A protein surface that mixes charged side chains with exposed backbone poses a problem in placement: a binder must pair the charges and satisfy the polar groups that it shields from water. The target here, a GIY-YIG domain-containing protein from the Patescibacteria group, presented such a surface to an antibody Fv. All structures and binding outcomes below came from computer prediction, not from experiment.

Target sequence: MFYIYILKSKKDNNLYIGSTNNLKRRFFEHNEGGVYSTKDRRPLVLIYYEAYKSESDARHREHNLKLRSKALAQLRKRIVDSLNFNPPSRKS

Starting Fv: VH: EVQLVESGGGLVQPGGSLRLSCAASGFTFSDKNMSWVRQAPGKGLEWVATISGEEGSTYYLDSVKGRFTISRDSSKNTLYLQMNSLRAEDTAVYYCAPEKLSSFEYWGQGTLVTVSS VL: DIQMTQSPSSLSASVGDRVTITCKASQNIYKYVAWYQQKPGKAPKTLIYLASRLKTGVPSRFSGSGSGTDFTLTISSLQPEDFATYFCLQDYGKYDTFGQGTKVEIK

Folding the sequences together gives this model.
């Protein structure tokens, strides 16, 4: 399976949209600093994902969401509570 | 058994070039952020450069940007640092280190680079 | 760039003393701090990661605390093998930054 996913940064409250074939691994990579585009935006919270059988379908979906198209606007309307999710601060 | 062996250090004149190597074993190299960290004699630690795992993006300390190039060869499980236009202030022991959990997980023993006339 | 100001730069202590070393970050770095021990002629060795988590094999007399901008490494009862130089590292930004180091010497 291939995934598109949306992370929310607790630092800037903005979104990150990506794709992967292993969602759990990729989410941990973001938060341990392994993804430099989000390293200085940690901590990141996973708020939404979609699964596709086809890698090309997942990449097409990711592309459309990143361009701030009508697709992202429609998705935001469907996930209002997820977009406003604010988990408790993590302590050691 | 994680092992990191740095090599390629030596004595070089200002303006010269050296290529450092770091041979890694005991872990999968290609999916890890890999860094060079240096320490001038009697001084503290200074991060020099990082190459990111899957993305392959490179990041440099400002004072070495444009002179140093970090790269990797995943088929040989080896990290490189090409150092050009060397200056006296580049004199240091150079360590390579993989990153995990926002820390440098393992360190090699280092290779000494001496830049002097 | 994120600056890490480590203090003190050196200290003298006796075996059995409680030792405290601090690092202050120039901006919020949440918990993304590590602590290292280095003995002369040796590579650094990880003690603490994610501000407070002890690396496997490190003695429990070492502990880390803090979040945000203020971070502390504590050695609860100093042992002869603990005379070394200690560094903090921030790994929040795209450019990693070490503190200046703290040399712990025998009194």
């Amino acid at each position: 399976m291939f995934y598109i996913y949306i992370l929310k940064s607790k630092k800037d409250n903005n979104l990150y949209i990506g794709s992967t074939n292993n969602l759990k691994r990729r989410f941990f990579e973001h938060n341990e600093g392994g993804v430099y585009s989000t390293k200085d935006r940690r901590p990141l919270v996973l708020i939404y994902y979609e699964a596709y059988k086809s890698e090309s379908d997942a990449r097409h979906r990711e592309h459309n969401l990143k361009l701030r198209s009508k697709a992202l606007a429609q998705l935001r309307k469907r996930i209002v509570d997820s977009l406003n999710f604010n988990p408790p601060s993590r302590k050691s | 058994e994680v092992q990191l062996v740095e090599s390629g250090g030596g004595l070089v004149q200002p303006g010269g070039s050296l290529r450092l190597s770091c041979a890694a074993s005991g872990f999968t190299f290609s999916d890890k952020n890999m860094s060079w960290v240096r320490q001038a004699p009697g001084k503290g630690l200074e991060w020099v450069a990082t190459i990111s795992g899957e993305e392959g993006s490179t990041y440099y300390l400002d004072s070495v940007k444009g002179r140093f190039t970090i790269s990797r060869d995943s088929s040989k499980n080896t990290l490189y640092l090409q150092m050009n236009s060397l200056r006296a202030e580049d004199t240091a022991v150079y360590y390579c280190a993989p990153e995990k959990l926002s820390s440098f997980e393992y360190w090699g023993q280092g290779t000494l680079v001496t830049v002097s006339s | 760039d994120i600056q890490m100001t480590q203090s003190p730069s050196s200290l003298s202590a006796s075996v059995g003393d409680r030792v405290t070393i601090t690092c202050k970050a120039s901006q919020n770095i949440y918990k993304y701090v590590a602590w290292y021990q280095q003995k002369p002629g040796k590579a650094p060795k990880t003690l603490i990661y994610l501000a407070s988590r002890l690396k496997t094999g490190v003695p429990s007399r070492f502990s880390g605390s803090g979040s945000g901008t203020d971070f502390t490494l504590t050695i609860s009862s100093l042992q002869p093998e603990d005379f070394a130089t200690y560094f903090c590292l921030q790994d929040y930004g795209k450019y990693d930054t070490f503190g200046q180091g703290t040399k712990v010497e025998i009194k």

Residues are numbered sequentially along each chain, and those of the antibody are marked VH or VL. At the outset, VH lay against the target's Gly33 to Tyr36 loop, while VL met the stretch from Lys39 to Pro43. Each design was compared with its parent, the best design up to that point.

## Design 1: VL 30 and VL 91

VL Tyr30 to Gln replaced a ring resting on target Pro43. VL Asp91 to Gln removed a carboxylate paired with target Lys39. The design was predicted to bind more loosely, and the parent was kept.

VL Gln30 hydrogen-bonded to the target's Arg42 backbone, and VL Gln91 retained a main-chain bond to Arg42. These bonds apparently could not make up for the loss of ring packing and a salt bridge.

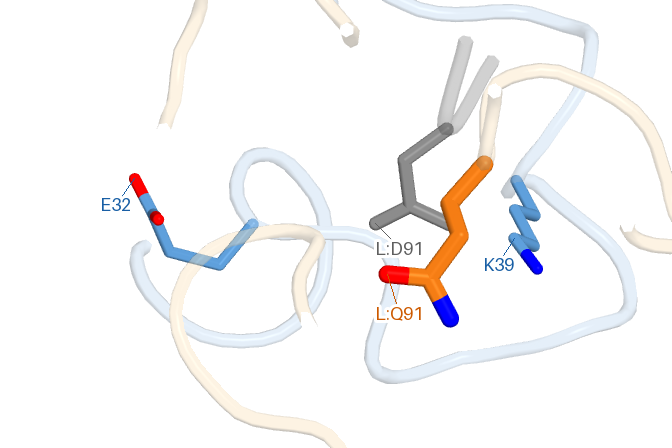
VL Asp91 to Gln near target Glu32 and Lys39, with the old side chain gray, the new one orange and target residues blue. Each close-up shows one of several predicted models, with close polar atoms joined by dashes; only those that persist from model to model count as bonds in the text.

## Design 2: VH 59 and VH 101

VH Tyr59 to Glu changed a CDR-H2 residue lying against target Tyr36, and VH Leu101 to Phe enlarged a CDR-H3 residue that grazed target Glu32. In silico, affinity fell sharply, and the pair was dropped.

No reliable binding geometry emerged, so the contacts could not show whether the new charge or the added bulk was responsible.

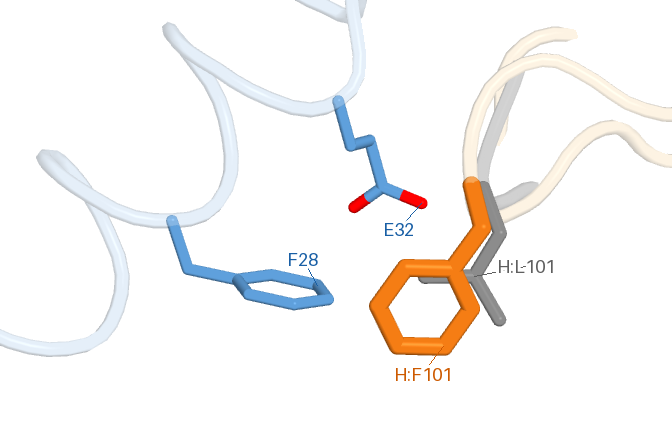
VH Leu101 to Phe, with target Phe28 and Glu32.

## Design 3: VH 33 and VH 55

VH Asn33 to Glu replaced an amide that bonded to the target's Gly33 backbone and touched Gly34 and Tyr36. VH Glu55 to Gln neutralized a residue in marginal contact with target Arg26 and Val35 to Ser37. The predicted effect on binding was strongly detrimental, and the parent stood.

The Fv could not be placed with confidence. Glutamate is longer than asparagine and lacks its side-chain hydrogen-bond donor, which may have mattered so near the target backbone.

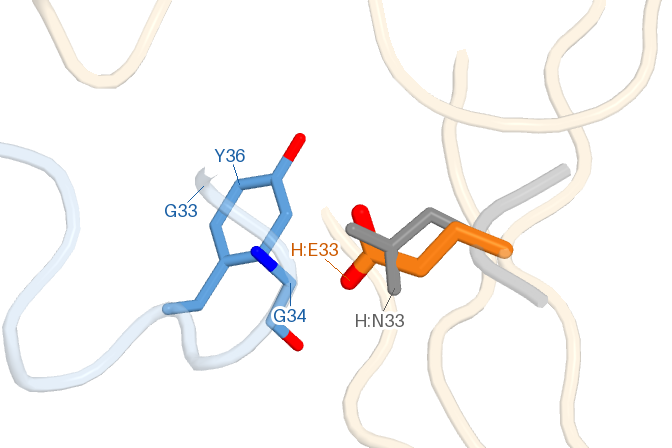
VH Asn33 to Glu, overlaid on the parent's pose, with target Gly33, Gly34 and Tyr36.

## Design 4: VH 52 and VL 93

VH Ser52 to Trp enlarged a residue that touched only target Tyr36. VL Gly93 to Gln added a side chain where the main chain bonded to target Lys39. With both installed, the Fv was predicted to be a superior binder, and it became the parent.

VH Trp52 spread across target Gly34, Val35, Tyr36 and Lys39 and hydrogen-bonded to the Gly33 backbone. Glycines leave a loop open to a flat ring, so the indole plausibly contributed, although it was not tested alone. VL Gln93 kept the main-chain bond, and neighboring VL Lys94 gained a salt bridge to target Asp40 and a bond to the Tyr36 backbone.

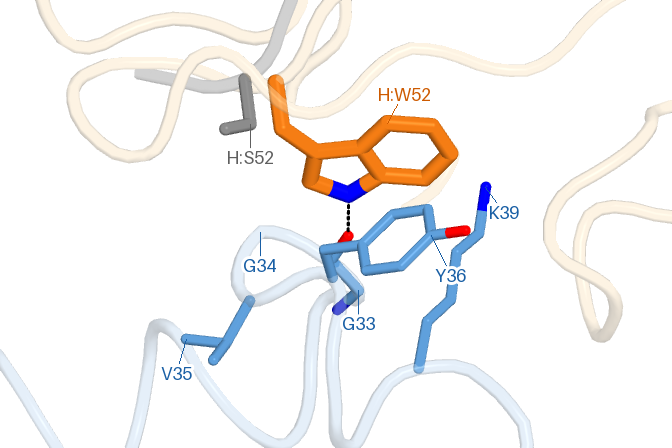
VH Ser52 to Trp, with target Gly33 to Tyr36 and Lys39.

## Design 5: VH 99 and VL 30

VH Glu99 to Ser removed a salt bridge to target Lys39, and VL Tyr30 to Thr took the ring away from target Pro43. The pair seemed to hurt modelled binding and was not kept.

VH Ser99 made no lasting contact, and VL Thr30 scarcely reached the proline. VL Tyr92 also lost contacts with target Asp40 and Arg42, suggesting that the disturbance had spread into CDR-L3.

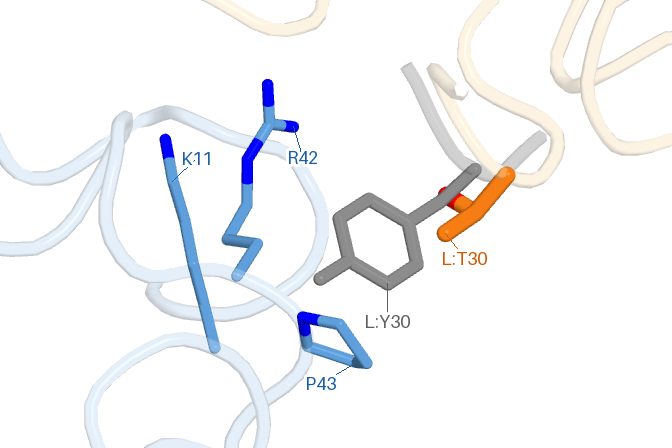
VL Tyr30 to Thr, with target Lys11, Arg42 and Pro43.

## Design 6: VH 52 and VH 101

VH Trp52 to Leu removed the indole from the target's glycine loop. VH Leu101 to Phe altered a residue that now lay against target Phe28 and bonded through its main chain to Glu32. The prediction was a far looser binder, so the parent remained.

The complex had no dependable arrangement. Leucine offers neither the breadth nor the hydrogen-bond donor of tryptophan, but VH Phe101, also present in design 2, was equally suspect.

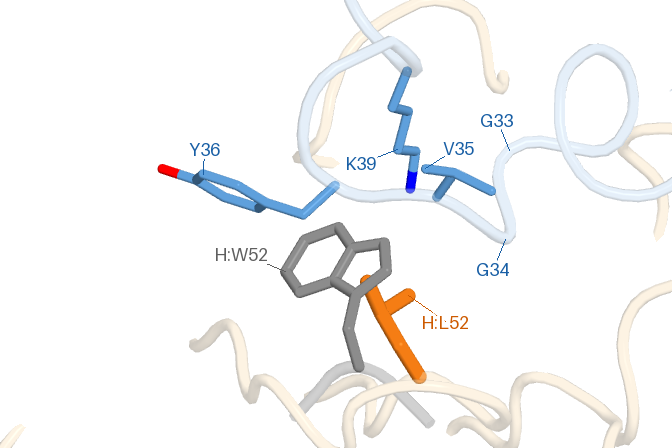
VH Trp52 to Leu, with target Gly33 to Tyr36 and Lys39.

## Design 7: VL 32 and VL 53

VL Tyr32 to Leu replaced a ring set against target Arg42, and VL Arg53 to Gln shortened a residue touching Ser92 at the target's C-terminus. Computed affinity dropped steeply, and both were discarded.

The binding mode was left uncertain. An aromatic face suits the flat, charged end of arginine better than leucine does, which may explain part of the loss.

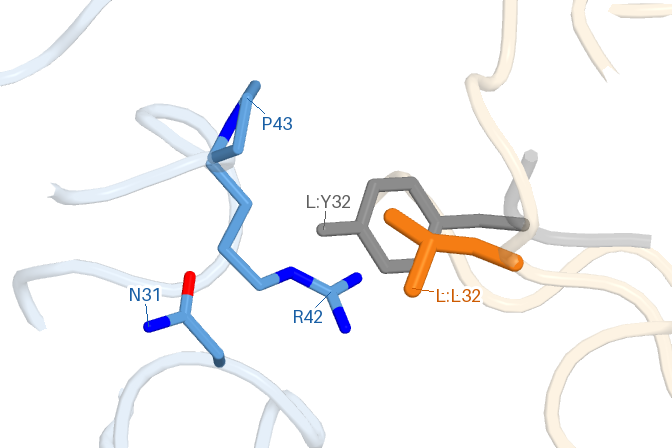
VL Tyr32 to Leu, with target Asn31, Arg42 and Pro43.

## Design 8: VH 33 and VL 53

VH Asn33 to Leu removed the amide bonded to the target's Gly33 backbone. VL Arg53 to His changed the residue touching target Ser92. The effect on predicted binding was unfavorable, and the parent was retained.

VH Leu33 rested on target Gly34 but could not hydrogen-bond through its side chain, while VL His53 held no persistent contact. Either loss could have contributed.

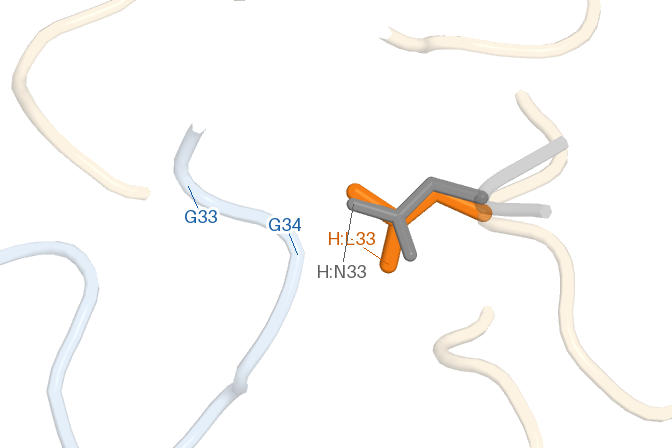
VH Asn33 to Leu, with target Gly33 and Gly34.

## Design 9: VH 52 and VL 93

VH Trp52 to Glu put a carboxylate in place of the ring covering the target loop. VL Gln93 to Asp changed a residue bonded to target Lys39 through its main chain. The resulting Fv was expected to be a much inferior binder and was set aside.

VH Glu52 engaged only target Tyr36, and VH Glu55, VH Ser57 and VL Lys94 each lost a contact with that tyrosine. Because VL Asp93 preserved its bond, reduced coverage of the loop was the likelier cause.

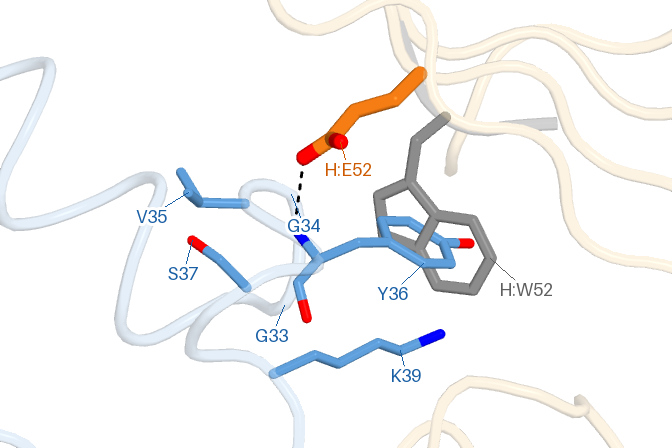
VH Trp52 to Glu, with target Gly33 to Ser37 and Lys39.

## Design 10: VH 54 and VH 99

VH Glu54 to Ile changed a residue with no stable contact in the parent, although in the starting Fv it had paired with target Arg26 and lain near Glu29. VH Glu99 to Met removed a salt bridge to target Lys39. Together they appeared to help predicted binding, and this design became the parent.

Neither new side chain held a consistent contact, though VL Tyr30 now also reached target Lys11. The contacts did not explain the gain. Removing two carboxylates may have eased repulsion or the cost of shedding water. The VH Glu99 salt bridge was evidently dispensable here, which cast suspicion on VL Thr30 in design 5.

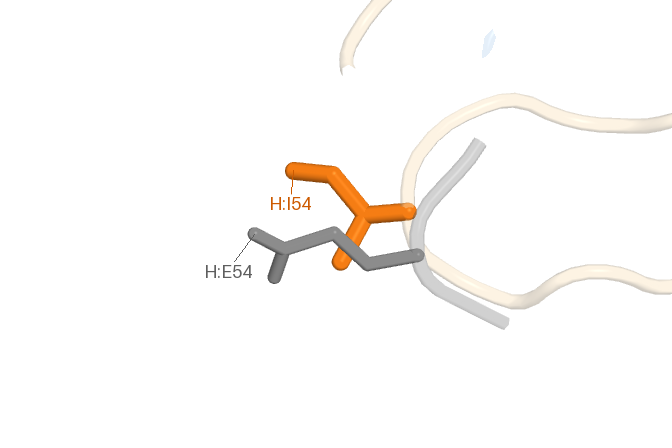
VH Glu54 to Ile, with no target residue near enough to be drawn.

## Design 11: VH 57 and VL 91

VH Ser57 to Val altered a residue beside target Tyr36. VL Asp91 to Tyr replaced the carboxylate still paired with target Lys39. The pair was predicted to loosen binding greatly and was rejected.

VH Val57 maintained its contact. VL Tyr91 kept the main-chain bond to target Arg42 but lost the salt bridge, while VH Asn33 and VH Trp52 both let go of target Gly33. Lost charge pairing, compounded by bulk, was a plausible cause.

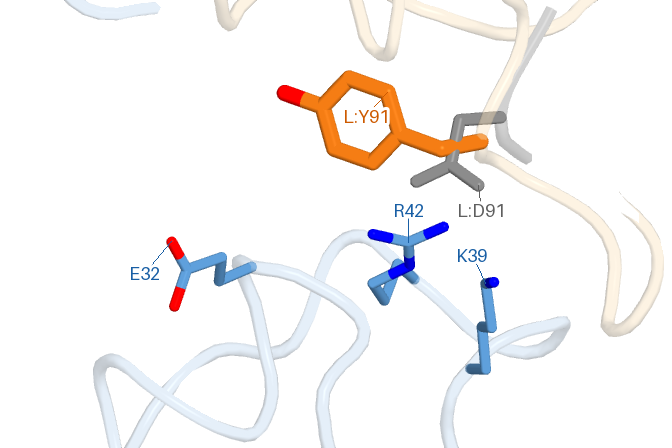
VL Asp91 to Tyr, with target Glu32, Lys39 and Arg42.

## Design 12: VH 33 and VL 91

VH Asn33 to Lys lengthened the residue bonded to target Gly33, and VL Asp91 to Trp removed the partner of target Lys39. In silico, affinity was greatly reduced, leaving the parent in place.

No trustworthy pose was found. Every replacement at either position had now accompanied a predicted loss, consistent with a need for short polar side chains, although none was tested singly.

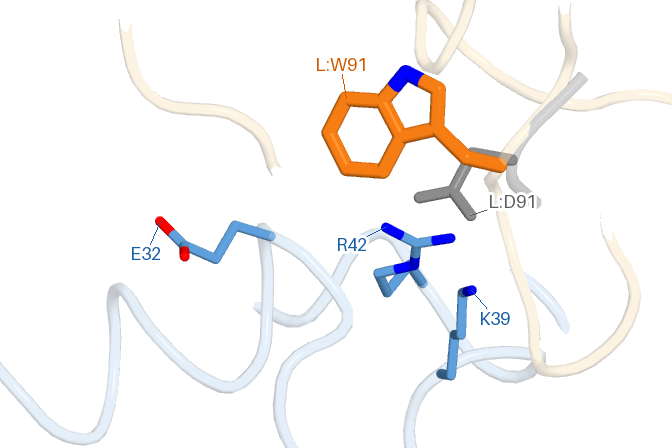
VL Asp91 to Trp, overlaid on the parent's pose, with target Glu32, Lys39 and Arg42.

## Design 13: VL 30 and VL 93

VL Tyr30 to Asn removed a ring touching target Lys11 and Pro43. VL Gln93 to Pro constrained the main chain bonded to target Lys39. The computed effect on binding was detrimental, and neither was carried forward.

VL Pro93 preserved the bond, whereas VL Asn30 only brushed Pro43, again implicating the missing ring. VH Asp31 also came near the like charge of target Glu29, and new bonds from VH Glu55 to target Ser37 apparently did not compensate.

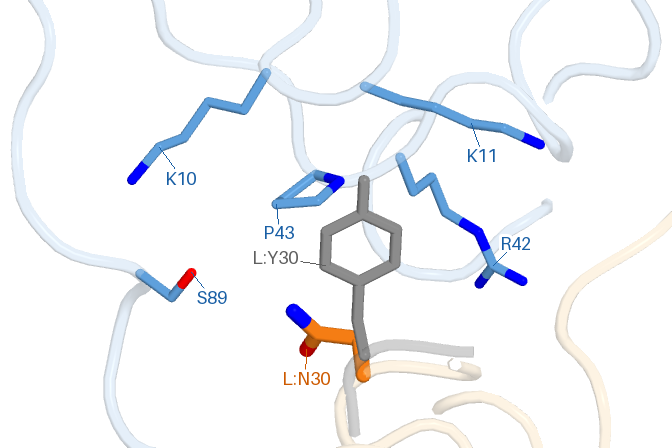
VL Tyr30 to Asn, with target Lys10, Lys11, Arg42, Pro43 and Ser89.

## Design 14: VH 59 and VL 92

VH Tyr59 to Glu replaced a ring against target Tyr36. VL Tyr92 to Gln replaced one that contacted target Lys11, Asp40 and Arg42 and bonded to the backbone of the latter two. With these installed, the Fv was predicted to bind better, and it became the parent.

VH Glu59 hydrogen-bonded to Tyr36. VL Gln92 kept the bonds to the Asp40 and Arg42 backbone and added one to Lys11. Meanwhile VL Asp91 gained a salt bridge to Arg42, and VL Tyr32 reached Pro43. The slimmer amide may have let its neighbors settle closer. Since VH Glu59 was tolerated here, VH Phe101 became the likelier culprit in design 2, though the parents differed.

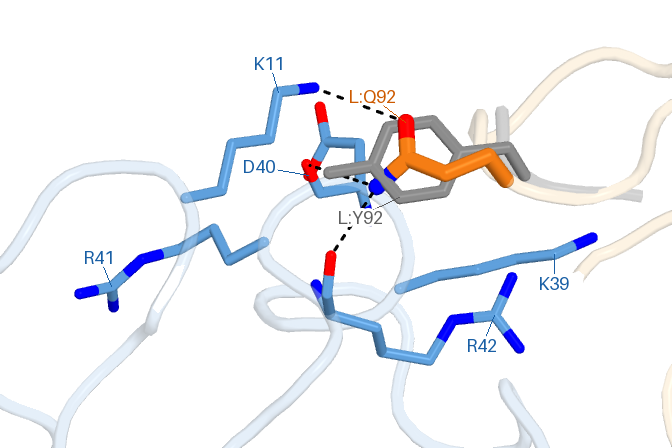
VL Tyr92 to Gln, with target Lys11 and Lys39 to Arg42.

## Design 15: VL 30 and VL 94

VL Tyr30 to Gln withdrew the ring from target Lys11 and Pro43. VL Lys94 to Trp replaced a residue that lay along target Tyr36, bonded to its backbone and paired with Asp40. The pair seemed to hurt predicted binding severely and was abandoned.

The Fv had no well-defined position. The loss exceeded that of design 1, which also carried VL Gln30, hinting that the lysine mattered.

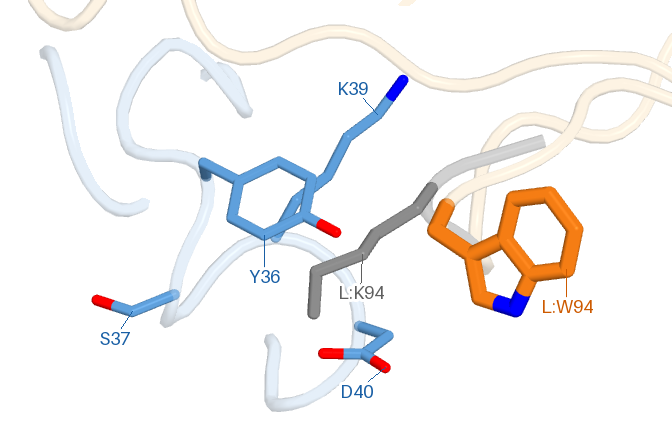
VL Lys94 to Trp, overlaid on the parent's pose, with target Tyr36, Ser37, Lys39 and Asp40.

## Design 16: VH 55 and VL 94

VH Glu55 to Leu changed a residue that touched target Val35 and Tyr36 and bonded to the Tyr36 backbone. VL Lys94 to Thr removed the partner of target Asp40. The Fv was predicted to be a much looser binder, and the parent was kept.

Its placement was again unresolved. Threonine, like tryptophan, cannot form the salt bridge, and leucine lacks a polar tip, so both substitutions may have weakened the hold around Tyr36.

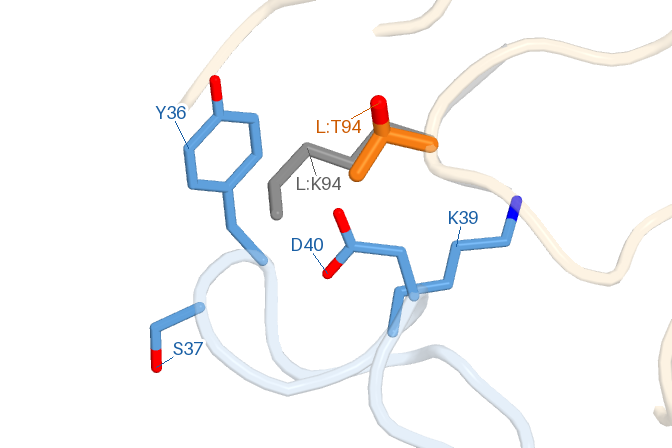
VL Lys94 to Thr, overlaid on the parent's pose, with target Tyr36, Ser37, Lys39 and Asp40.

## What the site required

Design 14 was the best overall, with a confidently modelled interface and predicted binding far better than that of the starting Fv. It carried VH Trp52, Ile54, Glu59 and Met99, together with VL Gln92 and Gln93. In this complex, VH Ile54 lay against target Glu29.

Final Fv: VH: EVQLVESGGGLVQPGGSLRLSCAASGFTFSDKNMSWVRQAPGKGLEWVATIWGIEGSTEYLDSVKGRFTISRDSSKNTLYLQMNSLRAEDTAVYYCAPMKLSSFEYWGQGTLVTVSS VL: DIQMTQSPSSLSASVGDRVTITCKASQNIYKYVAWYQQKPGKAPKTLIYLASRLKTGVPSRFSGSGSGTDFTLTISSLQPEDFATYFCLQDQQKYDTFGQGTKVEIK

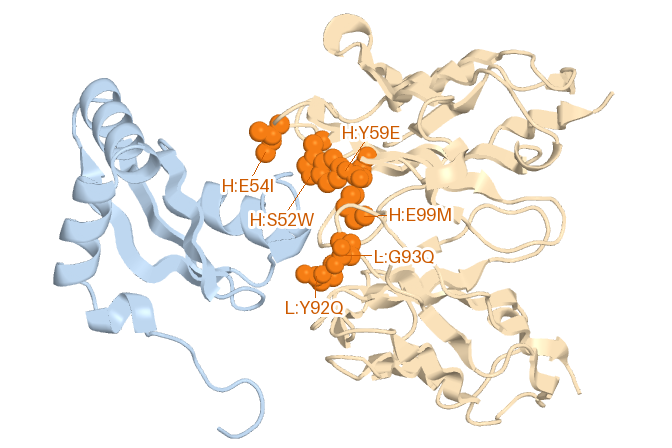
The final complex, with the target pale blue, the Fv pale orange and side chains that differ from the start as orange spheres.

Because substitutions came in pairs, preferences at single positions remained inferences. On the target's Gly33 to Tyr36 loop, the predictions favored a broad ring with a hydrogen-bond donor at VH 52, a short amide at VH 33, and glutamates at VH 55 and VH 59 to bond with Tyr36. Along Lys39 to Pro43, they favored complementary charges, with VL Asp91 facing Lys39 and Arg42 and VL Lys94 facing Asp40. Tyrosines at VL 30 and VL 32 supplied the packing, while a slender polar residue served at VL 92. VL 93 kept its main-chain bond with every side chain tried.

The predictions argued against phenylalanine in place of VH Leu101, against shrinking VH Trp52 or the tyrosines at VL 30 and VL 32, and, less clearly, against replacing VL Arg53. They tolerated the loss of the carboxylates at VH 54 and VH 99, but consistently disfavored designs that gave up the charge at VL 91 or VL 94.